Side-chain replacements in a minibinder against a Rhodospirillales PAS domain-containing protein

The starting design is a helical minibinder of 83 residues that lays its second and third helices against a site made mostly of loops. Its target is a PAS domain-containing protein from Rhodospirillales, of which the sequence here may be a single domain.

Target: MQPVQELTVETITNPKIVRMYDYWSSKCAGRMMPSRSDIDALELRDCLGNLCLIEVTDDTPRRFRFRIDGSNLASLTGFDMTGKFVDQMPEPGYRDFVTALYERVVLTREPVFLANHEEWEGYGIEVVSATLPLSTYGFRVDGILDAVFPVRSLD

Starting design: SEKERRIRRLRRKVEREYKELAKGKFKSLAELKKAFLDALDALDDLLDEVDDEEEIKEVPEKGQEIWNTFKKLKKKYKKIFGE

Computed backbone of the complex, before any changes:
Amino acid sequence: MQPVQELTVETITNPKIVRMYDYWSSKCAGRMMPSRSDIDALELRDCLGNLCLIEVTDDTPRRFRFRIDGSNLASLTGFDMTGKFVDQMPEPGYRDFVTALYERVVLTREPVFLANHEEWEGYGIEVVSATLPLSTYGFRVDGILDAVFPVRSLD
Amino acid sequence: SEKERRIRRLRRKVEREYKELAKGKFKSLAELKKAFLDALDALDDLLDEVDDEEEIKEVPEKGQEIWNTFKKLKKKYKKIFGE
């Protein structure tokens, strides 16, 4: 497994990731995080295929359910995860990675930006991602807007 | 009742954690961030127990107060520590 590189707001350069952060940030409107209802699919229609919307459930322990799985992401994985839980992902390495990422976002209440190599059914791609928390009540993370885009190397 | 006793205990915990944050006596941005998250975690626990419409509304307002206090302190600490 290739190393995961963590990025910051100051180090993200991919224009799609920057746009996703700027969009999310603009919806905060003085709050820590926007709510799910602040996110408008029409405003994001040009990248919907690379987004997933995650519910953080009230279960003990909490679970992460896909409410929407973008069509490009579903094509990449070979599965439409809509309606399914992260703990039901068939690939255990990726399942554990995503679980840890979403747990971190819940606990810190902050976006996480990553650049990493992902392998799916023996095929590898380079991706960049923004994992963006959402909150109905303004402090508890109960949703996640996760954006994952392929990266084309310039070198 | 047991539920009312739990709610009172959690309210006191939220107030204690918020008072610690509001004191603004931290040696680092990491200590400030921990105090902030501790206050939000206590508020999270309270939200799980309240079911009265007025109490439910008060919880997000307290969350905003904690956030605003944290932002003010973070700005102050960035000037002191150069972050």

Binder helix 2 runs across target M32, Y137 and F139 and forms salt bridges with target R109, E110 and R140. Helix 3 meets the target loop from G30 to M32 and also rests on target Y137 and F139. All complexes described here are computer models, and the binding outcomes are predicted from them, not measured. Each trial makes one replacement in the incumbent, the best design so far.

1. K23S shortens a lysine on binder helix 1 that has no consistent contact with the target. The replacement is computed to be neutral, and the starting design remains the incumbent. Serine makes no lasting contact either, probably because the position lies away from the interface.

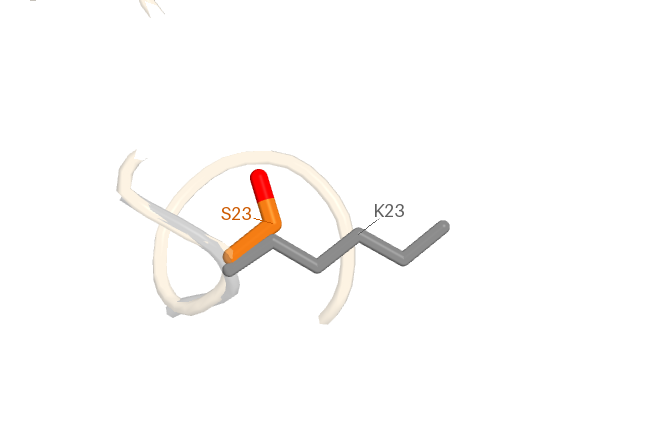
Close-up of K23S, with the old side chain gray and the new one orange; target residues, blue in close-ups, are too distant to appear here. In every panel, a dashed line is a polar contact in that particular model; a bond that most other predictions lack is treated as absent in the text.

2. L47Y puts an aromatic ring on helix 2, where leucine lies against target Y137, F139 and R140. Predicted stability is about the same, so leucine stays. Tyrosine touches the same residues, which suggests that there is room for a larger side chain but little to gain from it.

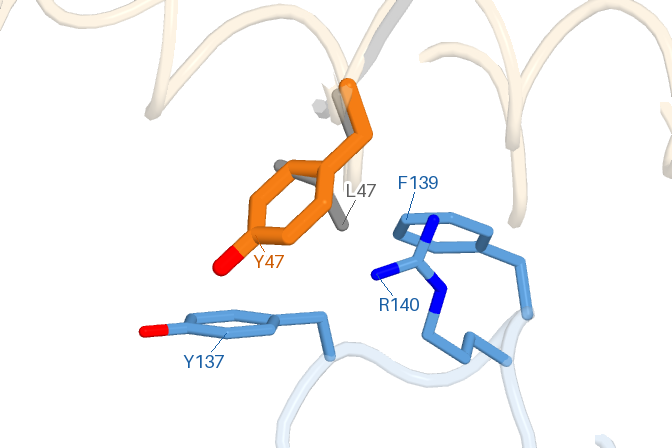
Binder L47Y beside target Y137, F139 and R140.

3. L37Q replaces a helix 2 leucine that only grazes target L107, T108 and R109. It is predicted to stabilize the complex, and the variant becomes the incumbent. Glutamine hydrogen-bonds to target R109 and to the backbone of target T108. A polar side chain likely suits this patch of backbone and charged groups better than a hydrophobic one with little to pack against.

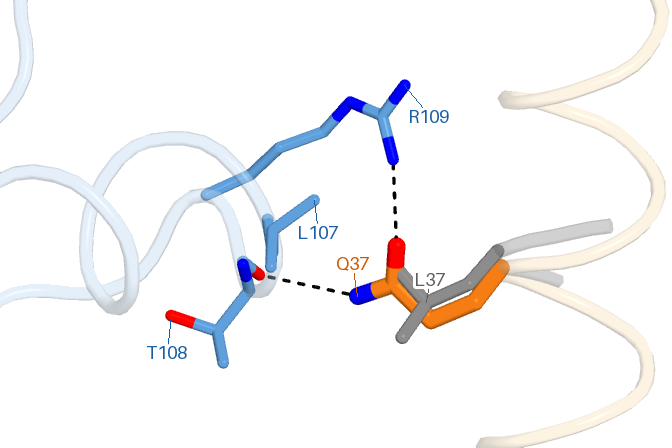
Binder L37Q with target L107, T108 and R109.

4. F70Y adds a hydroxyl to a helix 3 phenylalanine that has no persistent target contact. The result is computed to be strongly unfavorable, and phenylalanine is kept. The variant cannot be placed reliably on the target, so contacts do not explain the loss. One possibility is that the ring occupies a tight space that cannot accommodate an added polar group.

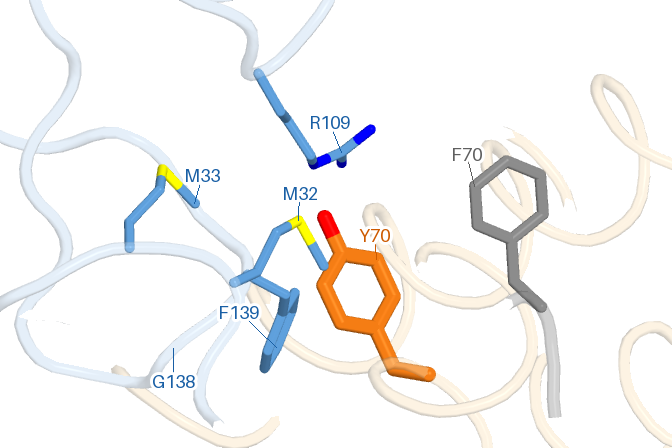
Binder F70Y overlaid on the incumbent's pose, with target M32, M33, R109, G138 and F139.

5. Q37D exchanges the helix 2 glutamine, hydrogen-bonded to target R109 and the T108 backbone, for a shorter, acidic residue. The computed effect is negligible, and the incumbent keeps Q37. Aspartate loses those bonds and only brushes target R109. The advantage over leucine may therefore owe more to polarity than to any particular hydrogen bond.

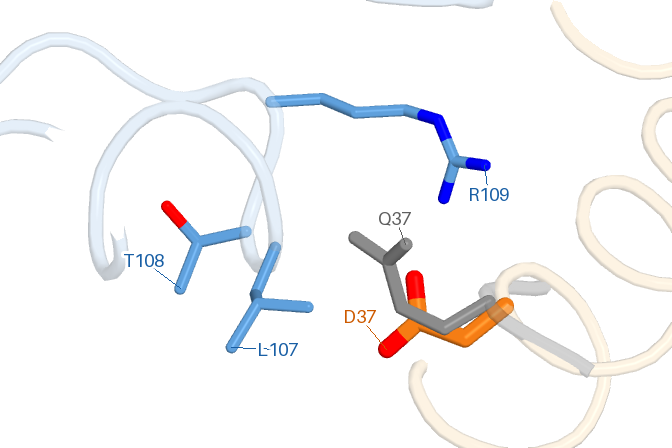
Binder Q37D near target L107, T108 and R109.

6. P60D introduces a negative charge on helix 3, where proline rests on target Y137. This is predicted to destabilize the complex and is dropped. Aspartate makes only glancing contact with target Y137 and F139, although binder D44 picks up a salt bridge with target R109. A short carboxylate side chain probably offers these rings too little nonpolar surface.

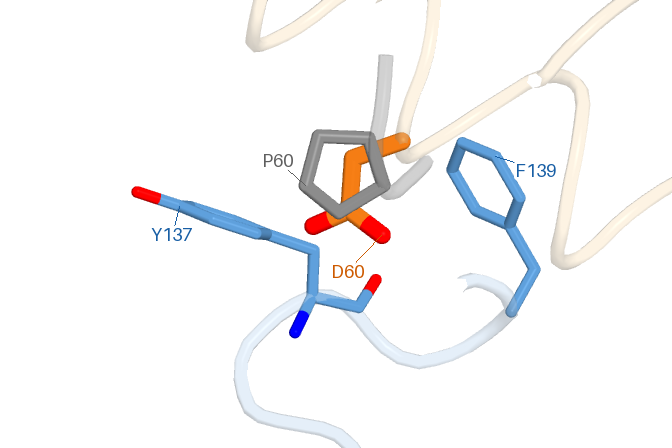
Binder P60D next to target Y137 and F139.

7. L40E places an acid in the middle of helix 2, where leucine packs against target M32 and R109. The prediction is a large destabilization, so L40 stays. No dependable bound arrangement emerges for the variant. Glutamate could in principle pair with the arginine, but burying a charge and giving up hydrophobic contact with the methionine likely cost much more.

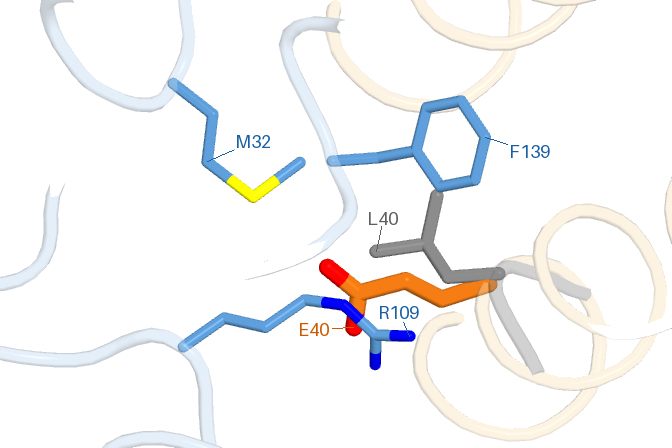
Binder L40E superimposed on the incumbent's pose, with target M32, R109 and F139.

8. W67N removes a helix 3 indole that lies on target R31 and M32 and hydrogen-bonds to the backbone of target G30. The replacement is computed to be unfavorable and is not carried forward. Asparagine retains only the M32 contact, while binder K71 gains a bond to the G30 backbone. The likely cost is the loss of a broad ring that also covers target R31.

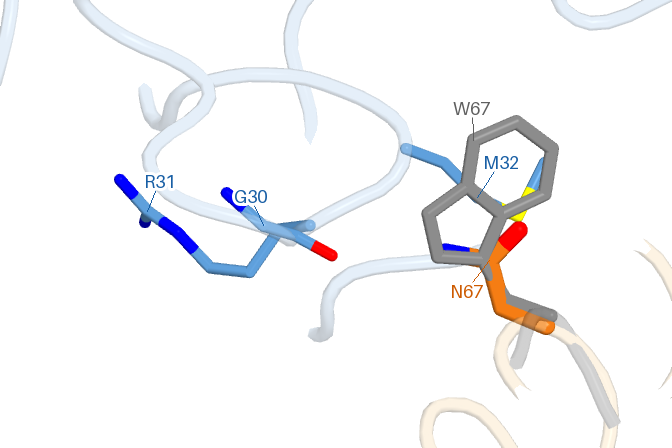
Binder W67N with target G30, R31 and M32.

9. L47I swaps the helix 2 leucine that touches target Y137, F139 and R140 for its isomer. Isoleucine is predicted to destabilize the complex, leaving the incumbent as it is. It still meets the aromatic residues but no longer reaches target R140, as both leucine and tyrosine do. Branching nearer the backbone may shorten its reach, and it also tends to suit helices less well.

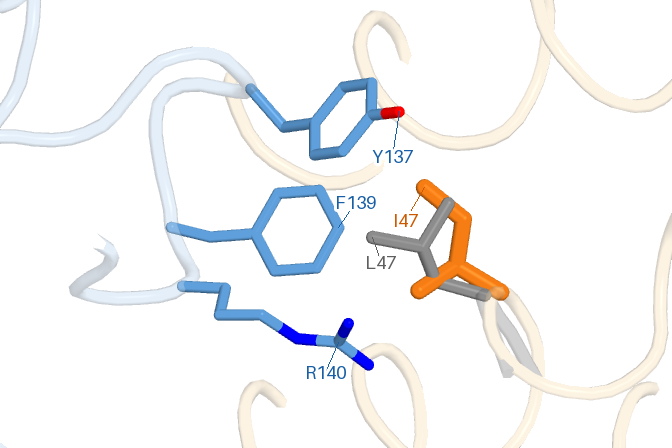
Binder L47I beside target Y137, F139 and R140.

10. W67Y puts a smaller aromatic residue where tryptophan covers target R31 and M32 and bonds to the G30 backbone. The complex is predicted to be about as stable as before, and W67 is retained. Tyrosine preserves the packing without the hydrogen bond. Taken with trial 8, this suggests that a ring spanning target R31 and M32 matters more than that bond.

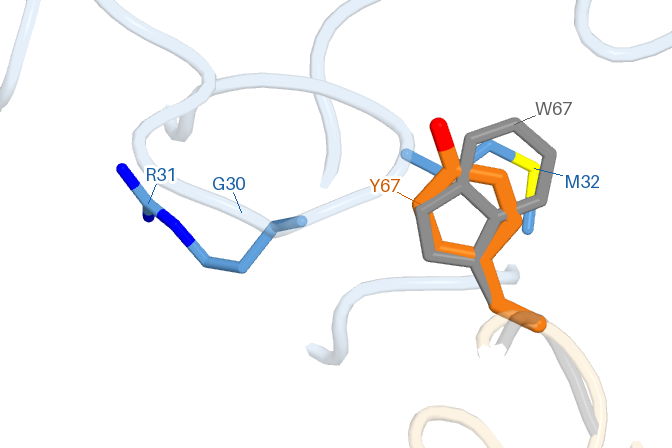
Binder W67Y near target G30, R31 and M32.

11. L43I moves the branch point of a helix 2 leucine that sits against target F139. It is computed to be highly unfavorable and is discarded. The variant's placement on the target is too uncertain for contacts to be assigned. The fit around target F139, or between the binder's own helices, may depend on leucine's exact shape.

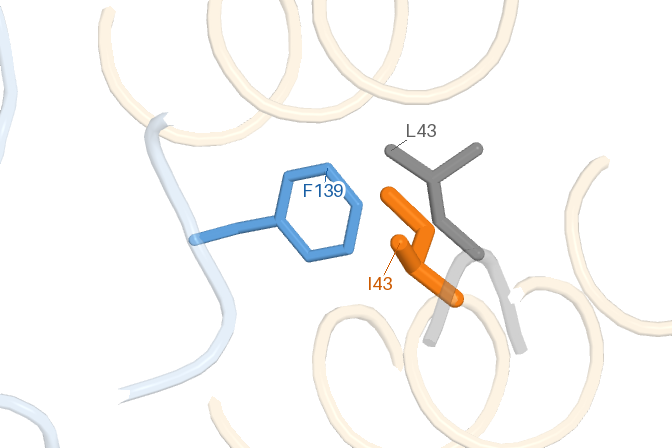
Binder L43I with target F139.

12. K71R changes a helix 3 lysine that is just within reach of target G30. The outcome is computed to be neutral, so lysine remains. Arginine hydrogen-bonds to the G30 backbone, and binder D44 gains a salt bridge with target R109. These polar contacts may yield little because they compete with water.

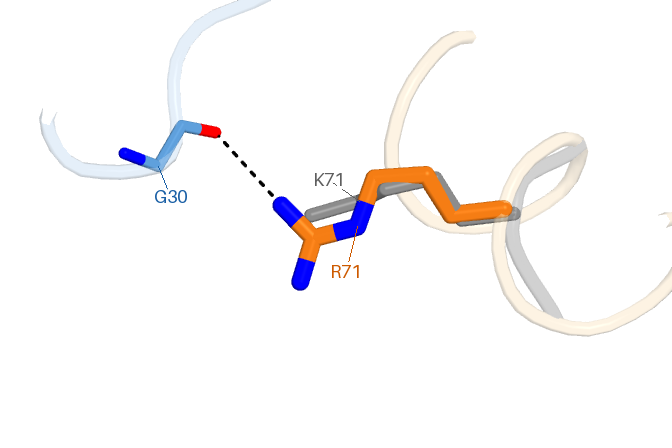
Binder K71R next to target G30.

13. K33Q takes the charge off a helix 2 lysine that forms a salt bridge with target E110. Predicted stability hardly moves, and the incumbent keeps K33. Glutamine has only marginal contact with target E110, so this particular bridge appears to contribute little.

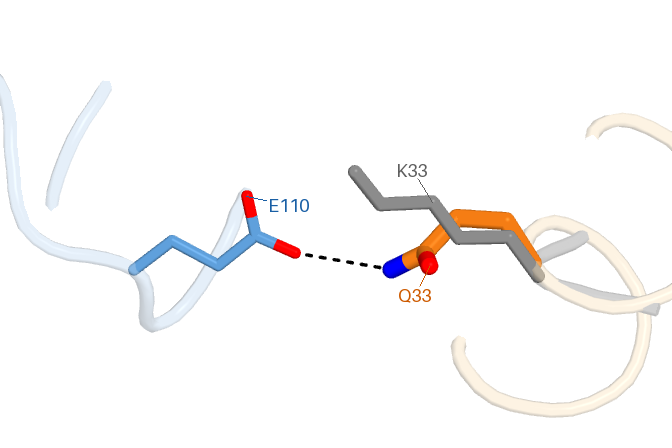
Binder K33Q beside target E110.

14. F36R replaces a helix 2 phenylalanine lying on target M32 with a long, positively charged side chain. The replacement is computed to be favorable and joins L37Q in the new incumbent. Arginine takes over the salt bridge to target E110 from binder K33. Binder Q37 trades its earlier hydrogen bonds for one to the target L107 backbone, binder Q64 bonds to the target M32 backbone, and binder W67 gains contact with target R109. Arginine may be better placed than K33 to pair with the glutamate, though the wider rearrangement could also account for the gain.

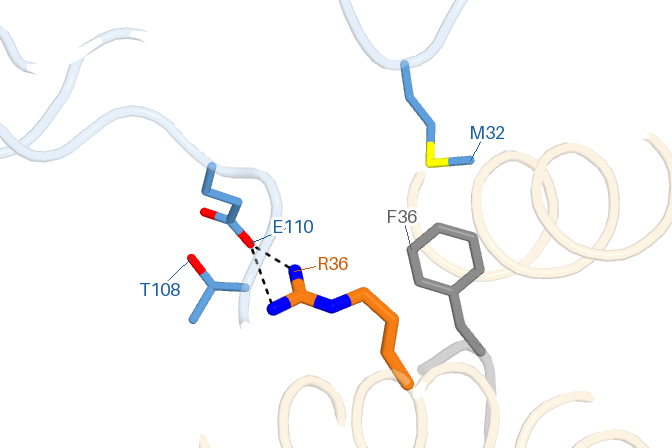
Binder F36R with target M32, T108 and E110.

15. Q37F puts a bulky nonpolar ring where the helix 2 glutamine now hydrogen-bonds to the backbone of target L107. It is predicted to destabilize the complex severely, and glutamine stays. Phenylalanine leans on target L107 but cannot supply the bond, and binder W67 loses its contact with target R109. Since glutamine and aspartate fare alike and leucine fares worse, the position seems to prefer a polar residue, with the ring's bulk perhaps adding to the penalty.

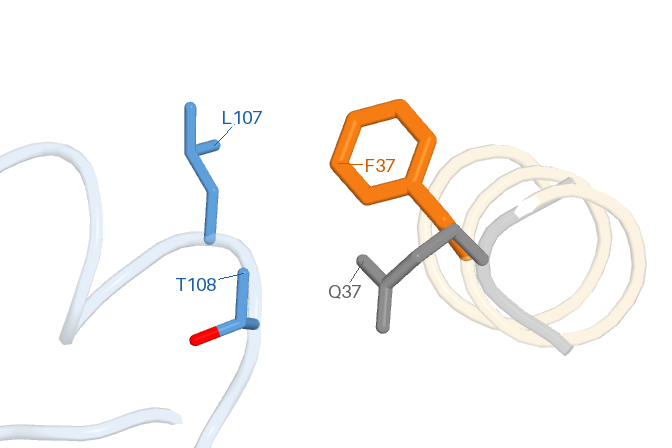
Binder Q37F near target L107 and T108.

16. P60K substitutes lysine for the helix 3 proline, which in the current incumbent rests on target F139. Lysine is predicted to stabilize the complex and is carried forward. It packs against target Y137, binder K33 regains its bridge to target E110, and binder R36 adds contact with target M32 and a bond to the target T108 backbone. The contacts that binder Q64 and W67 gained in trial 14 disappear. Lysine's long hydrocarbon stem probably gives the target ring a surface that aspartate cannot, and lysine is generally more at home within a helix than either proline or aspartate.

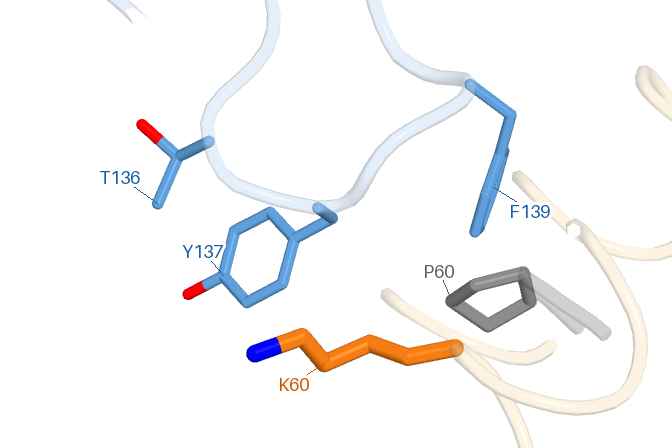
Binder P60K with target T136, Y137 and F139.

The best design overall is L37Q+F36R+P60K. It is computed to be far more favorable than the starting design, and its interface is modeled with confidence.

Final design: SEKERRIRRLRRKVEREYKELAKGKFKSLAELKKARQDALDALDDLLDEVDDEEEIKEVKEKGQEIWNTFKKLKKKYKKIFGE

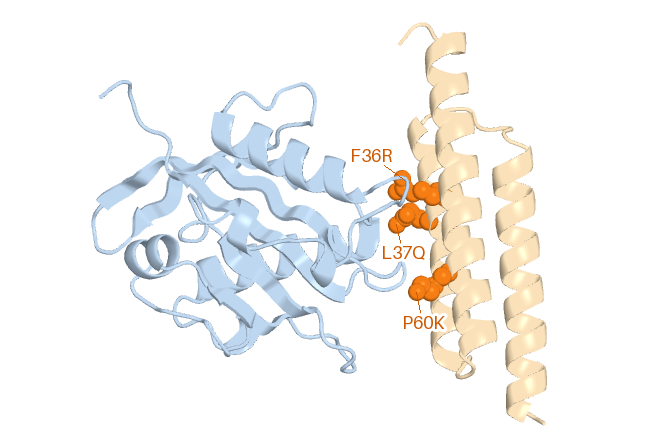
The whole final complex, with the target pale blue, the binder pale orange and the side chains of L37Q+F36R+P60K as orange spheres.

Against this target, the predictions favor a hydrophobic center bordered by polar and charged residues. Binder L40 and L43 appear to carry that center, against target M32, R109 and F139. Binder position 47 does best with leucine or tyrosine, which reach target R140 as well as Y137 and F139, and position 67 with an aromatic ring over target R31 and M32.

At the border, the models favor arginine at binder position 36 facing target E110, a polar residue such as glutamine at 37 beside the target backbone at L107 and T108, and lysine at 60 against target Y137. Binder D41, D44 and D48 pair with target R109 or R140, but no trial tests their importance. Binder positions 23, 33 and 71 tolerate the replacements tried.

The predictions argue against an acid at binder position 40 or 60, isoleucine at 43 or 47, a large hydrophobic ring at 37, a small polar residue at 67, and tyrosine in place of F70.